The target is a DUF2853 family protein: MADTDWSEDVKKYVPDADDNAIAGIVRHCGIALQSRDASLVSFTDKSELERVREKFLKKKLGLSMSDAELDGAIATIGDKLKDVRNKNRVTVYYLLADHFGKLSDFA

The starting antibody Fv, numbered sequentially along each chain (H: heavy, L: light, target residues unprefixed): VH: QLQLQESGPGLVKPSETLTLTCTVSGGSSMNPVAAYVWIRQPPGKGLEWIGHIFADGATEYNPSLKSRVTVSVDTSKNQFSLKLNSVAATDTALYYCARDGLRNSLGIFAIWGQGTLVTVSS VL: QSALTQPASVSGSPGQSITISCTGTSSDDDDYFFVSWYQQHPGKAPELMIYKTSERPSGVSDRFSGSKSGNTASLTISGLQAEDEADYYCSSLGDDLRVVFGGGTKLTVL

Predicted complex (target, then binder):
Amino acid sequence: MADTDWSEDVKKYVPDADDNAIAGIVRHCGIALQSRDASLVSFTDKSELERVREKFLKKKLGLSMSDAELDGAIATIGDKLKDVRNKNRVTVYYLLADHFGKLSDFA
Amino acid sequence: QLQLQESGPGLVKPSETLTLTCTVSGGSSMNPVAAYVWIRQPPGKGLEWIGHIFADGATEYNPSLKSRVTVSVDTSKNQFSLKLNSVAATDTALYYCARDGLRNSLGIFAIWGQGTLVTVSS
Amino acid sequence: QSALTQPASVSGSPGQSITISCTGTSSDDDDYFFVSWYQQHPGKAPELMIYKTSERPSGVSDRFSGSKSGNTASLTISGLQAEDEADYYCSSLGDDLRVVFGGGTKLTVL
């Protein structure tokens, strides 16, 4: 299991990341963060990315864009993280919420 | 070294409000991603989670106590507080504050105060 | 998890191994059943012994180990010693961010 602090990992990509938003995303992820597999996002697993689109982007963030537009954003975040083997769910969700201007929903 | 210390009255009369404060010291400021927790233990009995608060003010409470409990935080003083309304003899307990662990999890209490005994008696 | 059930007491002799169980309800999402274990000596605050079901904090003896099967987590203490005599509590985090403690298990070392 990675020993990295969730906020430390987010700040590798967003050095001025909003700590309150990070905390809100940690709370959203809940007990999934106690699971090694569920605390990570696999960008090669189509069913995982569909869950990110449906449960996080549509349901949690309330986004109503087309699936293609939402999948495009997921791919954009995936590209930012392509050199990272283990993609932390908190970091992925932070970058997506930031991408759509939804960080204040968690603060 | 991070430390937690409970403070407040040791004796409270029935029907009154119990107020306790926990002071966080010995390290950096209160961590935004950590939960600051109240737990109690009646004499000779088990641990009961009361509730917790994050630095941004978000809370969760034990459903059995939710109607009577308020937890608050003052990050400028590195303190968080418990108010329990309308106390009765069954609220007599050792009250602990705690902080959940950083890294990878919530709901894991790595750091505890020493506890403060509160007796509800007329 | 809405409730965690522990045996009221267990006992063992020095040098033996003992196991304390902690059972959640079958109606919870069992893929995300994870517990912490706390040791409490009389007059002292609880001390975290195991988290995430099987992880040990720095400074906790490797005589303490944790595991789970289905909705039952287990704390195992090997090479039992007199100082292990204490109360042991499990706890878990629910998906609503609420925490529950088990009722506690008194370990007696005979």

All structures and binding outcomes here come from prediction rather than measurement.

Problem: Predict the effect of H:D56->K + L:L97->R on complex formation.

Solution: Complex formation is predicted to be disfavoured, so the starting design remains the reference. H:D56 in CDR-H2 forms a salt bridge with target R27, and L:L97 in CDR-L3 rests against that same arginine. The mutant cannot be placed reliably, but two positive side chains beside R27 would plausibly repel it.

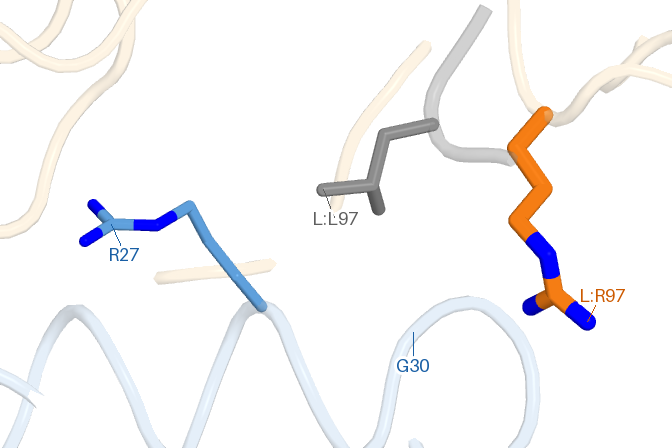
L:L97->R beside target R27 and G30, with the old side chain gray, the new one orange and target residues blue. Here and below, any dashes link polar atoms that lie close in one sampled model; the text goes by what most predictions agree on, which may be fewer bonds.

Problem: Is the L:G94->A mutant worth synthesizing for tighter binding?

Solution: No, it is predicted to bind worse. This CDR-L3 glycine has no stable target contact, and the mutant's placement is uncertain, so contacts offer no explanation. The loop may need glycine's small size or backbone freedom.

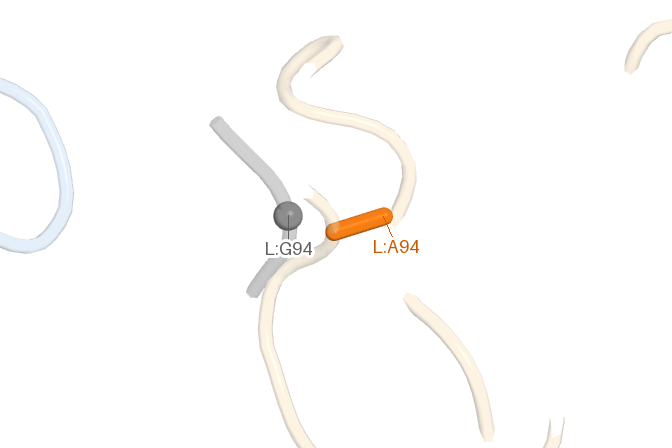
L:G94->A, with no target residue near enough to draw.

Problem: Will the target be bound less tightly after H:N104->Y?

Solution: No, tighter binding is predicted, and this mutant becomes the reference. The CDR-H3 asparagine lies against target W6, whereas the tyrosine only grazes D3. These contacts do not account for the gain.

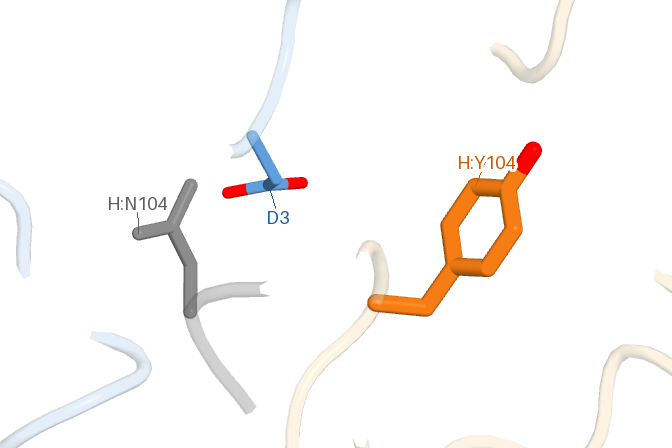
H:N104->Y near target D3.

Problem: Does L:L93->F + L:G94->V weaken or strengthen the binder's grip?

Solution: It greatly weakens the predicted grip. In the reference, L:L93 sits against target I31, which L:G94 just brushes; the mutant has no dependable binding position. Both substitutions add bulk and may crowd CDR-L3, though their effects cannot be separated.

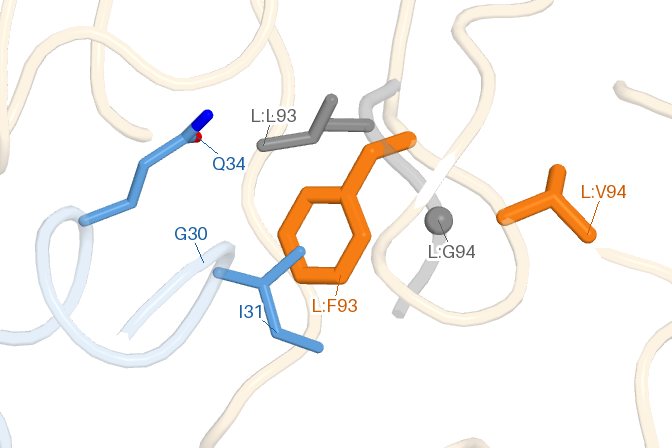
L:L93->F + L:G94->V beside target G30, I31 and Q34.

Problem: What does H:S105->Y do to complex formation?

Solution: Complex formation is predicted to be strongly disfavoured. This CDR-H3 serine lightly touches target W6, L33 and Q34, and no convincing arrangement emerges with tyrosine. A space that suits serine probably cannot hold an aromatic ring.

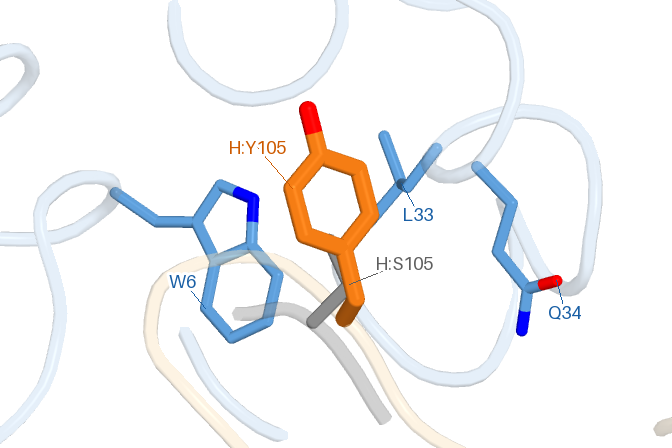
H:S105->Y among target W6, L33 and Q34.

Problem: If the goal is tighter binding, is H:F54->Q + H:I108->A + L:L97->D worth making?

Solution: No, it is expected to bind far worse. H:F54 and L:L97 both lean on target R27, while H:I108 meets Q34. The mutant's contacts are unresolved, but all three substitutions remove hydrophobic surface. Any attraction between the new aspartate and R27 apparently fails to compensate.

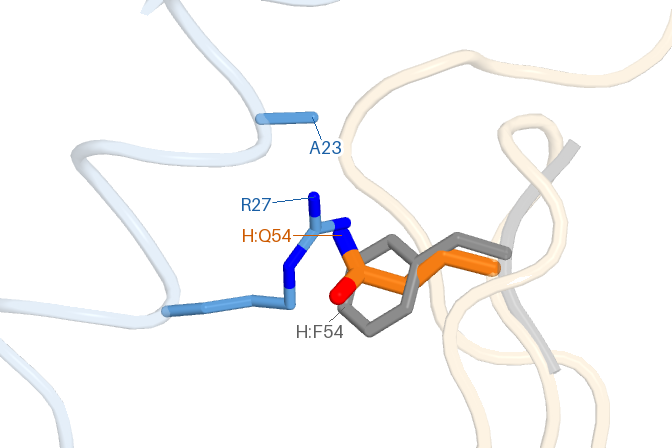
H:F54->Q near target A23 and R27.

Problem: Does H:R103->K loosen binding to the target?

Solution: No, predicted binding is about equally tight, and the reference keeps arginine. That CDR-H3 side chain rests on target M1, while lysine skims T4 and D5. Both carry a positive charge near the target's acidic N-terminus, which may explain their similar performance.

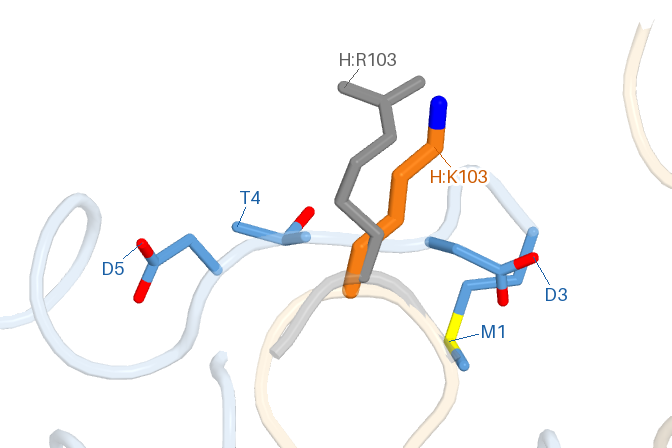
H:R103->K with target M1, D3, T4 and D5.

Problem: Is the grip weakened or strengthened by H:A55->V + H:E60->H + H:R103->K?

Solution: The predicted grip is strengthened, and all three substitutions enter the reference. In CDR-H2, neither residue at H:55 steadily contacts the target, but H:H60 brushes R27, where glutamate has no lasting contact. H:K103 trades arginine's contact with M1 for a light touch on T4. Since lysine alone changes little, the gain probably involves one or both CDR-H2 substitutions, though such sparse contacts leave the mechanism unclear.

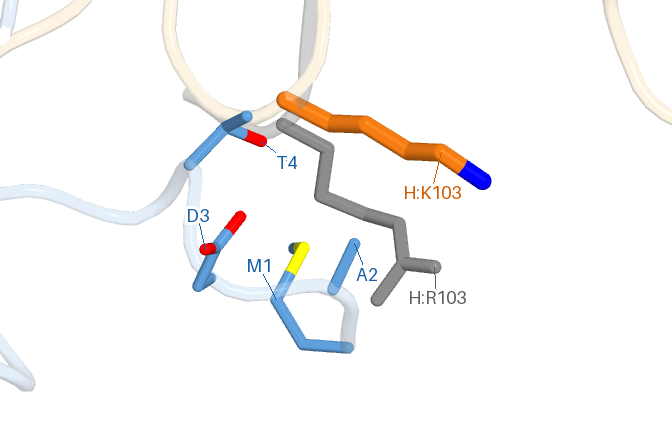
H:R103->K with target M1, A2, D3 and T4.

Problem: Predict how H:Y104->N + L:T53->A affects complex formation.

Solution: Complex formation is predicted to be favoured, making this the reference. H:Y104 by now has no stable contact, whereas the restored asparagine hydrogen-bonds to target D5 and S7. Alongside it, H:K103 gains contacts with D3 and D5, and H:S105 hydrogen-bonds to W6. In CDR-L2, neither residue at L:53 steadily touches the target. A compact amide seems suited to this polar stretch, but tyrosine's earlier advantage suggests that the preference depends on the surrounding sequence. Neither substitution can take sole credit.

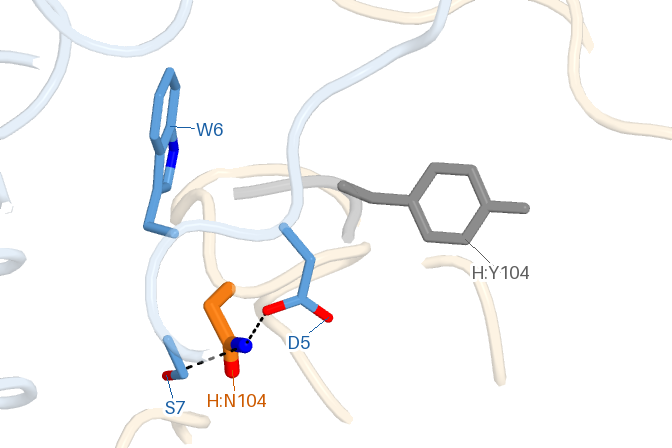
H:Y104->N beside target D5, W6 and S7.

Problem: Is H:L106->F + L:Y51->N worth synthesizing to improve affinity?

Solution: No, its computed binding is far worse. At H:106, phenylalanine keeps the backbone hydrogen bond to target Q34 but loses leucine's packing against V26 and R27. Framework residue L:Y51 both touches and hydrogen-bonds to D3, which the shorter asparagine does not. The hydrogen bonds from H:N104 and H:S105 also disappear, suggesting that the pair unsettles CDR-H3.

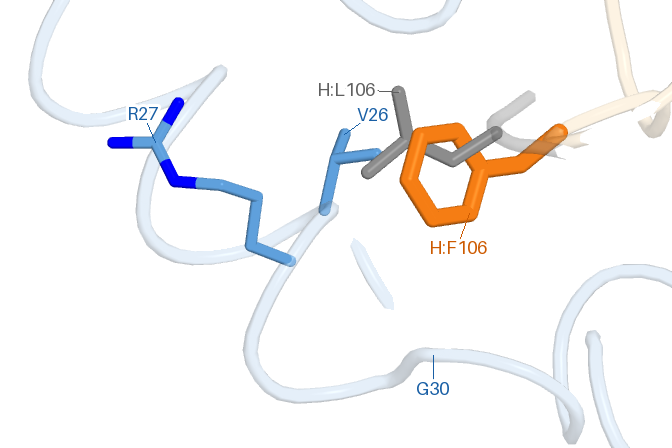
H:L106->F near target V26, R27 and G30.

Problem: Will H:V33->D + L:F34->Q leave the target less tightly bound?

Solution: Yes, much less tightly, according to the prediction. H:V33 in CDR-H1 covers target A23 and V26, and L:F34 in CDR-L1 lies across I31, Q34 and S35. The mutant finds no reliable fit. Burying a charge against nonpolar helix residues is likely costly, as is losing the ring's broad surface.

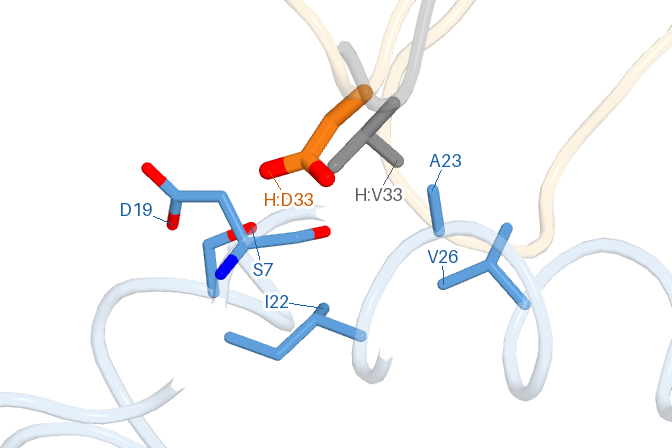
H:V33->D with target S7, D19, I22, A23 and V26.

Problem: Would you expect L:L93->V to weaken or strengthen the grip?

Solution: It sharply weakens the modelled grip. Leucine reaches target G30 and I31, while valine retains only I31. Elsewhere, H:N104 loses its hydrogen bond to S7, H:S105 loses its bond to W6, and H:I108 parts from Q34. Leucine's reach may therefore help seat the target against CDR-H3.

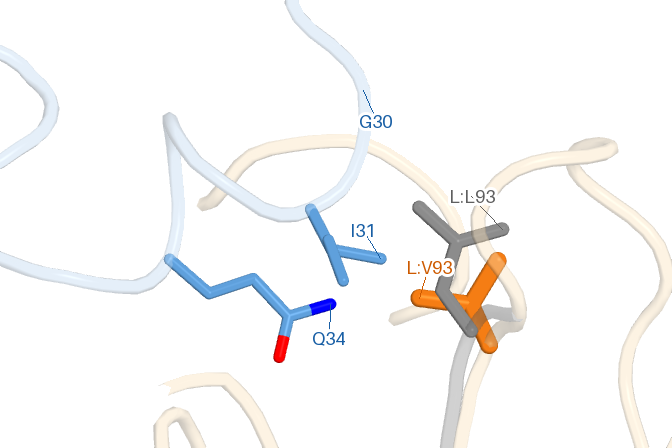
L:L93->V beside target G30, I31 and Q34.

Problem: How does complex formation respond to H:N104->S + H:I108->S?

Solution: It is predicted to be heavily disfavoured. H:S104 merely grazes target D3 instead of bonding to D5 and S7, and H:S108 gives up isoleucine's contact with Q34. Neighbours let go too: H:K103 of D3, H:S105 of W6 and H:L106 of R27. The serines may be too short to brace the loop.

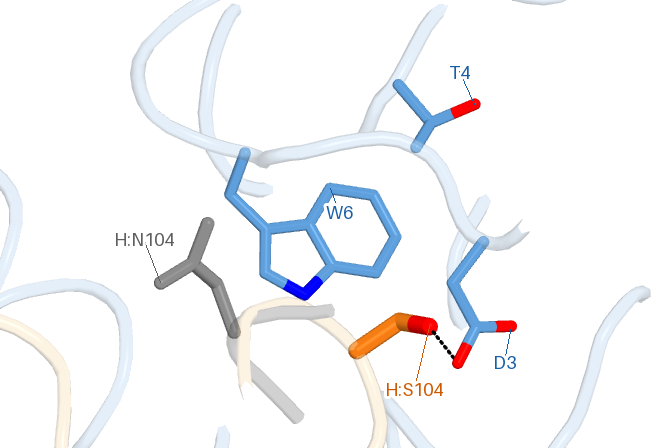
H:N104->S near target D3, T4 and W6.

Problem: For a tighter binder, is L:Y32->F + L:F34->V worth making?

Solution: No, far weaker binding is expected. Without its hydroxyl, L:32 still meets target I31 and A38 but loses A32. Valine at L:34 keeps Q34 while losing I31 and S35, and H:K103 slips off T4. Reduced coverage by CDR-L1 is a likely cause, though each substitution's share is unknown.

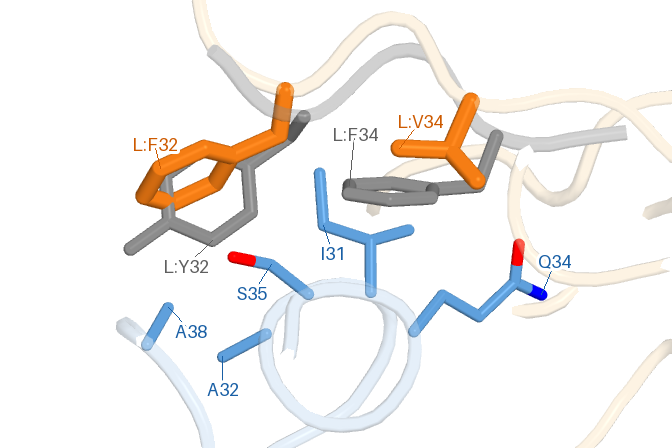
L:Y32->F + L:F34->V with target I31, A32, Q34, S35 and A38.

Problem: Will the target be held less tightly after L:L97->W?

Solution: Yes, predicted binding is far looser. Leucine nestles against target R27, and the tryptophan mutant yields no trustworthy complex. The ring may be too large. Arginine and aspartate here also fare worse, albeit alongside other substitutions, consistent with a preference for a medium-sized hydrophobic side chain.

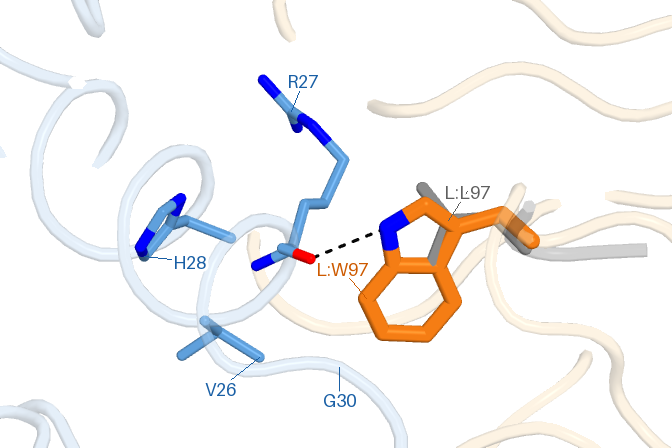
L:L97->W beside target V26, R27, H28 and G30.

The best design carries H:A55->V + H:E60->H + H:R103->K + L:T53->A, with H:104 back at its original asparagine. Its interface is confidently modelled, and it is predicted to bind far better than the start.

Its sequence: VH: QLQLQESGPGLVKPSETLTLTCTVSGGSSMNPVAAYVWIRQPPGKGLEWIGHIFVDGATHYNPSLKSRVTVSVDTSKNQFSLKLNSVAATDTALYYCARDGLKNSLGIFAIWGQGTLVTVSS VL: QSALTQPASVSGSPGQSITISCTGTSSDDDDYFFVSWYQQHPGKAPELMIYKASERPSGVSDRFSGSKSGNTASLTISGLQAEDEADYYCSSLGDDLRVVFGGGTKLTVL

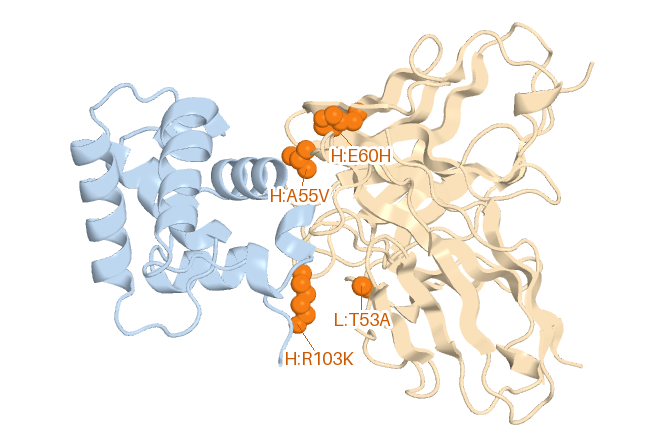
The whole final complex, with the target pale blue, the binder pale orange and side chains that differ from the start as orange spheres.

Against this target, the predictions favour closely fitted hydrophobic side chains along the helical surface: H:V33 on A23 and V26, H:L106 on V26 and R27, L:L93 on G30 and I31, and H:I108 on Q34, with aromatic L:Y32 and L:F34 around I31. Target R27 is best met by an acidic H:D56 together with nonpolar H:F54 and L:L97.

The N-terminal stretch from D3 to S7 calls for polar partners: positive H:K103, a salt bridge from L:K52 to D3, and hydrogen bonds from L:Y51, H:S105 and, in this final sequence, H:N104.

The predictions argue against placing lysine and arginine around R27, adding bulk at H:105, L:94 or L:97, and shortening L:L93. Combined substitutions also caution against making the hydrophobic and aromatic contacts smaller or more polar.